# Mutating a minibinder against HypA

Our target is the hydrogenase maturation factor HypA from Marinobacterium.

Target sequence: MHELSLCQALLQLLRRQAAEQRFNRIKQVWLEIGALAAVDPDAMSFAFMAASQGTLADGAVLHLLYCPGRGRCRLCHAEVEMTQWYQSCPRCGAFQLQALSGEGVTIRELEVE

Starting binder sequence: NRYRLSIEIFMDEKGEPFARLILSDGDDPGRILGYLDIPVEDIEKGISIDSVDLSQFSEEETEEIKEAFKEFLQ

A model of the two together, with the target as the first chain:
């Protein structure tokens, strides 16, 4: 499951931050999820709970913050919001959008102990 | 801040996750100045600005970028 692998990668990033900022327990995590990251929110929440068991994030509350993607139309050059990969340009109607952002997952905020 | 650092987790063509450390303009986050792709297995070893090729920047710019990196880690 892609969400489980993604959560395992996020936990490695959290462990690195814990070592550098010298905290040992995470109480809450706010993840910013790009609209183009193709992440199912229920699957993500379940995968995070499963992957976090026995880690510094065991029992942590996960908050998912969705962020719309941005794209640029190759035809009319408008910069527009993208909510999915296959989307027509709202200005000219062409299926020519190139994603500029919103493809990844970012740790927005942590509450630690 | 003249520069902004961020980390995003992406999936490659094989569906494997990787981290990308992204350096962007502090006033225009959409303007990407550089990036470093980090394999998942290397995330826990620490992310070091020393691994990023900053040779295109002046000594003064390099120092500003390193300071932004320290702020990001806080």
């Amino acid at each position: 499951m892609h969400e489980l692998s993604l959560c395992q990668a996020l936990l490695q990033l959290l462990r690195r931050q814990a070592a550098e900022q010298r905290f040992n327990r995470i109480k809450q995590v706010w993840l910013e999820i790009g609209a183009l990251a193709a992440v199912d929110p229920d699957a993500m929440s379940f995968a995070f709970m499963a992957a976090s068991q026995g880690t510094l994030a065991d029992g942590a509350v996960l908050h998912l913050l969705y962020c719309p993607g941005r794209g640029r139309c190759r035809l009319c050059h408008a910069e527009v919001e993208m909510t999915q990969w296959y989307q027509s340009c709202p200005r000219c109607g062409a299926f020519q959008l190139q994603a500029l952002s919103g493809e990844g997952v970012t740790i927005r905020e942590l509450e630690v102990e | 801040n003249r520069y902004r650092l961020s980390i995003e987790i992406f999936m490659d063509e094989k569906g494997e996750p990787f981290a990308r450390l992204i350096l962007s303009d502090g006033d225009d986050p959409g303007r990407i100045l550089g990036y470093l792709d980090i394999p998942v297995e290397d995330i826990e070893k620490g992310i070091s600005i020393d691994s990023v090729d900053l040779s295109q920047f002046s000594e003064e710019e390099t120092e500003e970028i390193k300071e932004a990196f320290k702020e990001f880690l806080q």

Every structure here is a computer model, and every effect on binding is predicted from those models rather than measured.

## Trial 1: I47K

We begin with I47K, in a binder loop. The starting design cannot be placed reliably on the target, so I47 has no contacts we can trust. The variant comes out behind in the prediction. Its placement is just as uncertain, leaving us no structural explanation, and we keep the starting design.

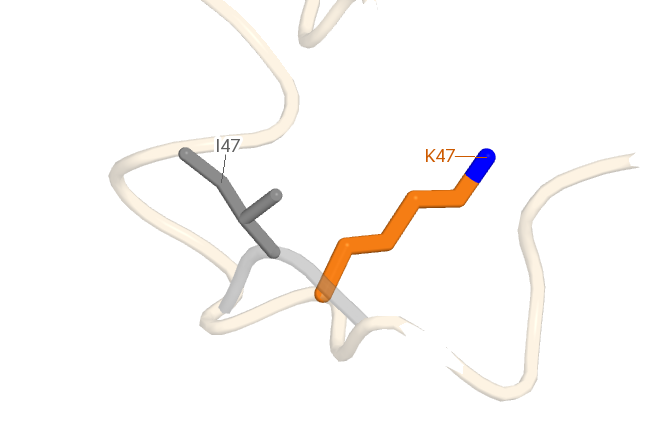
I47K, with the old binder laid onto the new pose and no target residue near enough to draw; in close-ups, old side chains are gray, new ones orange and target residues blue. Here and below, any dashes link polar atoms that lie close in one sampled model; some don't hold up in repeat predictions, and the text doesn't count them.

## Trial 2: M11E

Next is M11E, in the binder's first strand, where the methionine likewise has no dependable partner. This mutation is predicted to improve binding and gives us a new running best. The binder now settles into a definite position, with E11 lying against target H2 and hydrogen bonding to H2 and S5. A carboxylate accepts hydrogen bonds far more readily than methionine, which may help anchor the strand.

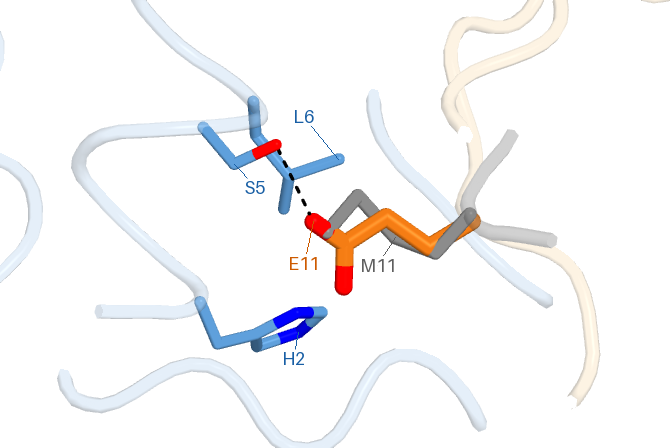
M11E, shown with target H2, S5 and L6.

## Trial 3: P17I + G30N

Binder P17, in the second strand, grazes target A9, while G30, in a loop, makes a backbone hydrogen bond to target R70. With P17I + G30N, the design comes out far ahead in the prediction, and we carry both forward.

I17 brushes target S5, L6 and A9, and N30 rests against R70. Binder I43 and F72 gain contact with target R16 and Q17, respectively, although E11 loses its bond to S5 and binder V40 leaves target Q12. Isoleucine generally suits a strand better than proline, and asparagine offers more surface than glycine, but we cannot divide the credit.

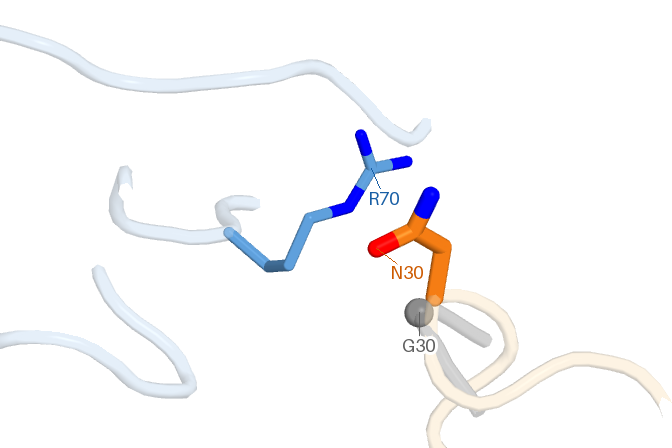
G30N, shown with target R70.

## Trial 4: E11K + I22V

Now take E11K + I22V. Binder E11 hydrogen bonds to target H2, and I22, in the second strand, sits against target S101. The pair is predicted to impair binding severely, and we discard it. The model can no longer dock the binder convincingly. Lysine cannot accept a hydrogen bond as glutamate does, and valine has less reach than isoleucine, so either could be responsible.

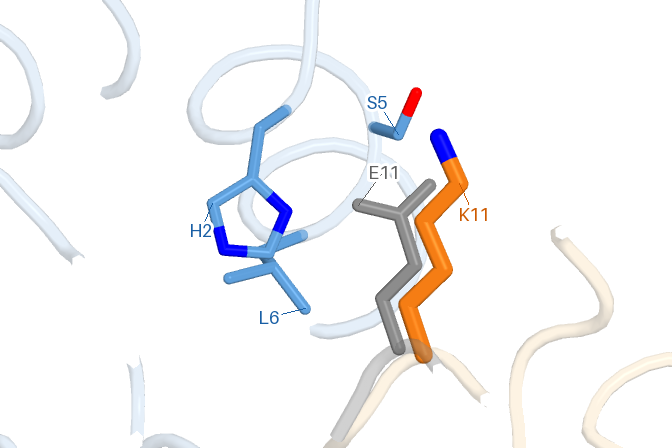
E11K, shown with target H2, S5 and L6.

## Trial 5: R20K + Q74S

Binder R20, in the second strand, forms a salt bridge with target E103 and hydrogen bonds to the backbone of L100. Q74, the binder's last residue, lightly touches target R16. R20K + Q74S falls behind the running best in the prediction.

K20 keeps the salt bridge but loses the backbone bond, S74 meets target E20, and binder E8 ends up near the like-charged E103. Perhaps charge is only part of the job at position 20, since arginine's broad tip can bond in several directions at once. The serine could also contribute.

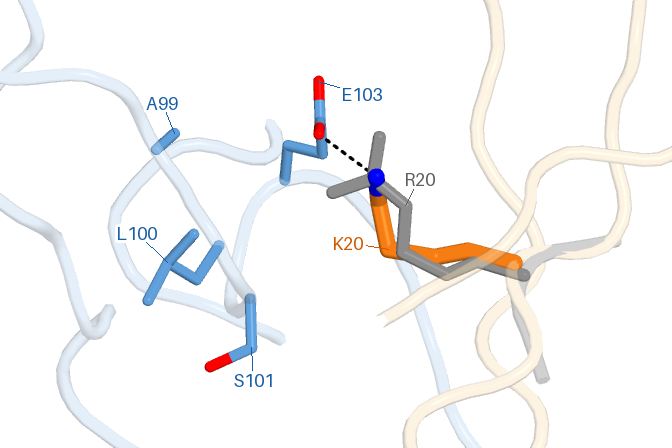
R20K, shown with target A99, L100, S101 and E103.

## Trial 6: E8Q + K70N + E71T

Here we have E8Q + K70N + E71T. Binder E8, in the first strand, lies along target S101 to G104 and hydrogen bonds to the backbone of G102, E103 and G104. In the binder's second helix, K70 skims target E20, and E71 skims R16, Q17, E20 and Q21.

The prediction puts this variant far behind, with no trustworthy binding position. I suspect E8Q, because a loop's backbone NH groups can cradle a carboxylate better than a neutral amide. With the helix also changed, that remains an inference.

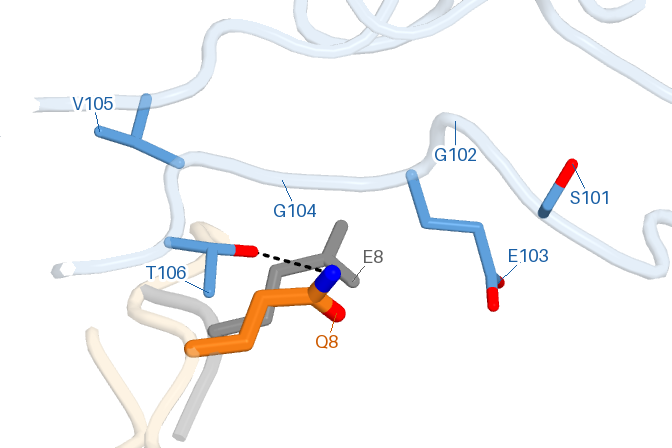
E8Q, shown with target S101 through T106.

## Trial 7: Y35F

Y35F removes a hydroxyl from the binder's third strand, where the tyrosine hydrogen bonds to target Q98 and leans on L100. Predicted binding is essentially unchanged, so the running best keeps Y35. F35 gives up the hydrogen bond and holds on to L100, suggesting that the hydroxyl adds little and that the ring supplies any useful contact.

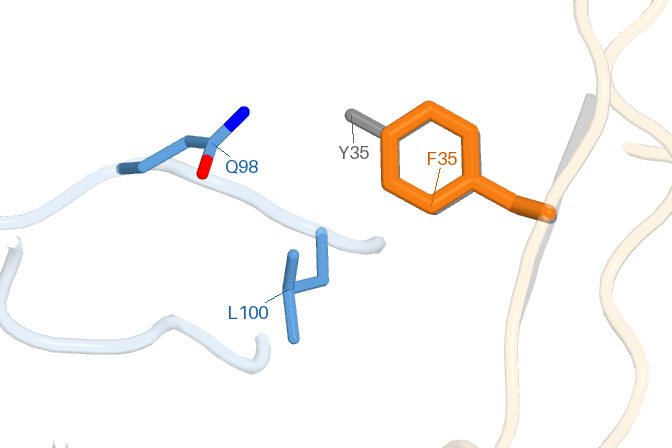
Y35F, shown with target Q98 and L100.

## Trial 8: E44D

E44D shortens a side chain in the binder's first helix that makes only glancing contact with target Q12 and R16. It is predicted to impair binding, and E44 stays.

Yet D44 gains a salt bridge with R16. Binder I17 and V40 also gain contacts, while F72 loses target Q17. Aspartate is less comfortable in a helix, which might matter, but the contacts alone do not explain the result. A new salt bridge is no guarantee of progress.

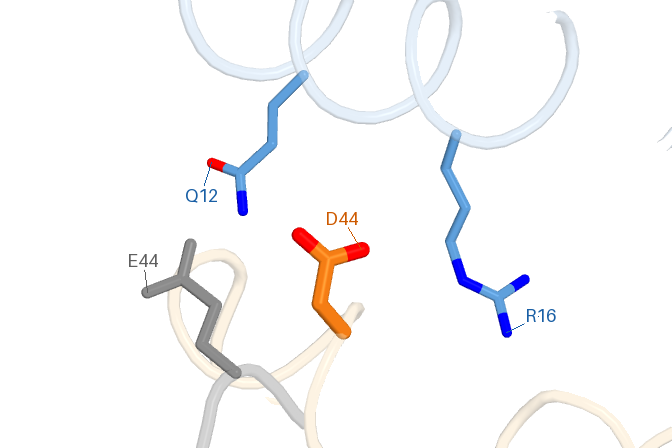
E44D, with the old binder laid onto the new pose, shown with target Q12 and R16.

## Trial 9: E11R + I22V + K70Q

In E11R + I22V + K70Q, we alter binder E11, bonded to target H2; I22, resting on target S101; and K70, just reaching target E20. This combination lands far behind in the prediction, and its placement becomes unreliable. As in trial 4, a positive charge at position 11 arrives together with valine at 22, so we still cannot separate them.

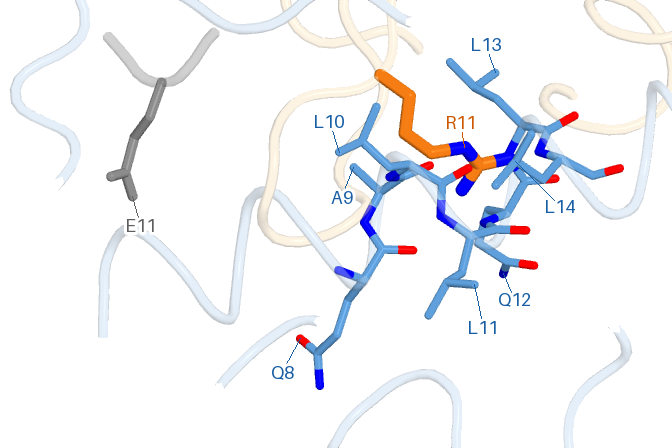
E11R, with the variant laid onto the earlier design's pose, shown with target Q8 through L14.

## Trial 10: K70H

K70H changes, on its own, the binder lysine at the fringe of target E20. The prediction comes out about level, and we retain K70. Histidine touches E20 just as lightly, and binder I17 settles against target S5. The lysine's full positive charge seems to matter little at this edge of the interface.

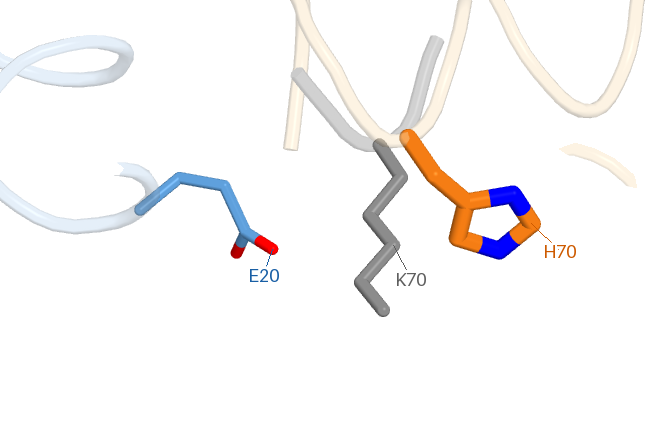
K70H, shown with target E20.

## Trial 11: I22F + V40I + E44L

Binder I22 contacts target S101, V40 in the first helix contacts target A9, and E44 brushes Q12 and R16. I22F + V40I + E44L makes these positions bulkier or more hydrophobic. Predicted binding suffers greatly, and none is kept.

F22 still meets S101, I40 shifts to target L13, and L44 lies against Q12 and L13, with a backbone hydrogen bond to R16. Binder I7 gains a backbone bond to target T106, but E8 loses S101 and I43 loses its hold on R16. The new side chains may be pushing the binder out of its earlier fit.

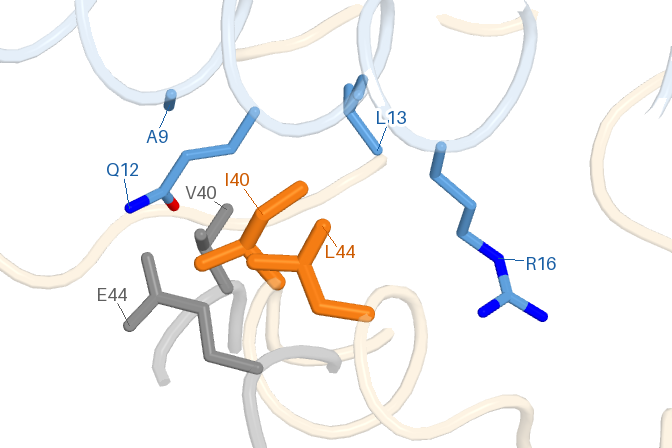
E44L and V40I, shown with target A9, Q12, L13 and R16.

## Trial 12: S6N + E8Q + N30S

Consider S6N + E8Q + N30S. Binder S6, in the first strand, grazes target T106, E8 bonds to the backbone of the target's G102 to G104 loop, and N30 rests on target R70. Together they are predicted to impair binding sharply, leaving no dependable docking arrangement. Both variants containing E8Q have now behaved this way, which strengthens our suspicion without isolating it.

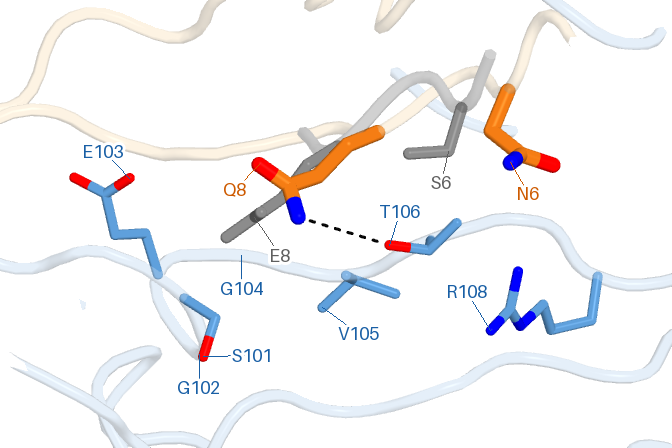
E8Q and S6N, shown with target S101 through T106 and R108.

## Trial 13: R20F

R20F puts an aromatic ring in place of the binder arginine that links target E103 and the L100 backbone. The design comes out far behind in the prediction, and the model cannot settle on where it sits. This time one mutation is responsible. Phenylalanine offers neither charge nor hydrogen bond donors, and the milder setback with lysine, which keeps the charge, fits the idea that both count.

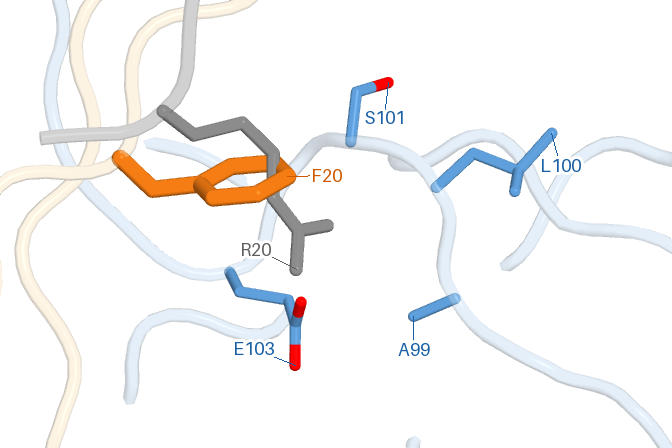
R20F, with the variant laid onto the earlier design's pose, shown with target A99, L100, S101 and E103.

## Trial 14: E11Y + E44T

E11Y + E44T replaces the binder glutamate bonded to target H2 and the one skimming target Q12 and R16. The predicted effect is a large loss in binding, so both glutamates stay.

Locally, things look attractive: Y11 contacts H2 and L6 and hydrogen bonds to S5 and the H2 backbone, T44 meets Q12, and binder I17 presses on target S5 and A9. But binder I43 and F72 lose target R16 and Q17. Gains at one end of the target helix may come at the expense of the other.

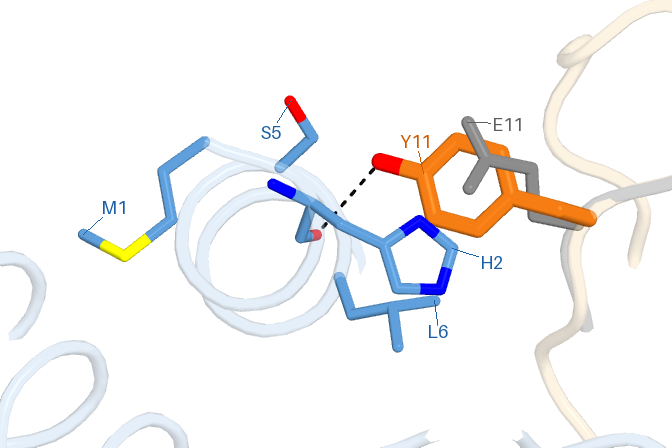
E11Y, shown with target M1, H2, S5 and L6.

## Trial 15: I9V + R31H + K45N

Binder I9, in the first strand, touches target L10 and L13 and pairs backbone to backbone with V105. Neither R31, in a loop, nor K45, in the first helix, has a steady target partner. I9V + R31H + K45N comes out ahead in the prediction and becomes the running best.

V9 keeps L10 and the strand pairing but lets go of L13. H31 gains a hydrogen bond to target E79, N45 remains unengaged, and binder I17 rests on target S5. The new bond or the smaller valine could help, though neither is tested alone.

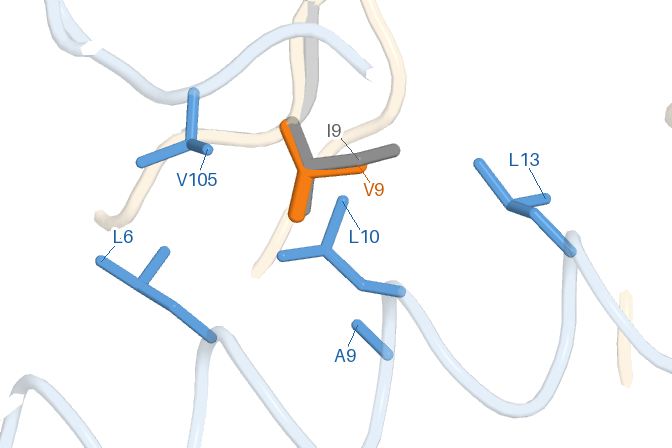
I9V, shown with target L6, A9, L10, L13 and V105.

## Trial 16: E11Q + I32V + V40A

Binder E11 bonds to target H2, and V40 touches target A9. I32, in a binder loop, lies against target R70 and L100 and makes a backbone hydrogen bond to R72. E11Q + I32V + V40A is predicted to impair binding heavily, and we leave it aside.

V32 preserves the isoleucine's contacts, but Q11 only grazes H2, S5 and L6, and A40 has no lasting partner. Binder K70 and Q74 also lose contacts with target E20 and R16. A loosened grip along the target helix is the likely cause.

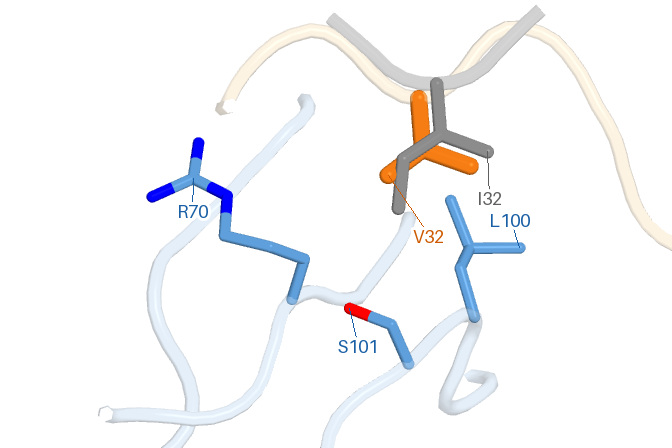
I32V, shown with target R70, L100 and S101.

## The overall best design

The best design comes from trial 15. It carries I9V + M11E + P17I + G30N + R31H + K45N and stands far ahead of the start in the prediction, with a confidently modelled interface.

Final binder sequence: NRYRLSIEVFEDEKGEIFARLILSDGDDPNHILGYLDIPVEDIENGISIDSVDLSQFSEEETEEIKEAFKEFLQ

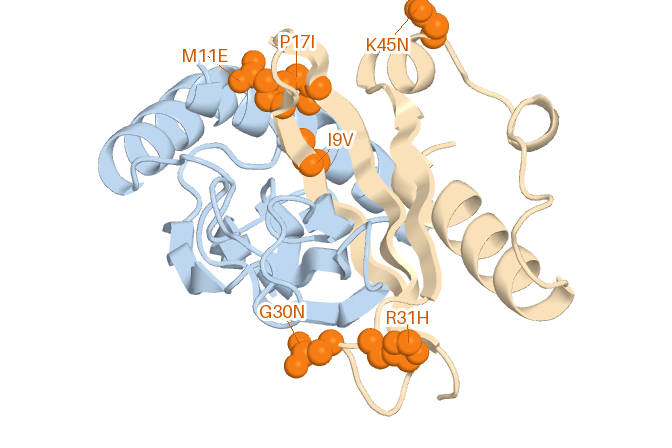
The whole final complex, with the target pale blue, the binder pale orange and side chains that differ from the start as orange spheres.

## What HypA wants from a binder

The predictions favor a binder strand that pairs with target V105, with a branched hydrophobic residue at binder position 9 and glutamates at 8 and 11, facing the target's G102 to G104 backbone and H2. They favor arginine at binder position 20, bridging target E103 and the backbone of A99 and L100. Positions 11 and 20 have support from single mutations, while the case for E8 rests on combinations.

Around that core, the favored design sets binder I17 against target S5, I22 against S101, N30 and I32 against R70, and H31 beside E79. An aromatic ring at binder position 35 covers target L100, with the hydroxyl optional. Binder V40, I43, E44 and F72 line the target helix, and position 70 tolerates lysine or histidine.

The predictions argue against phenylalanine at binder position 20 and aspartate at 44 and, less directly, against replacing E8 or E11 or resizing I22 or V40. Above all, they discourage trading the established fit along the target helix for an appealing local contact.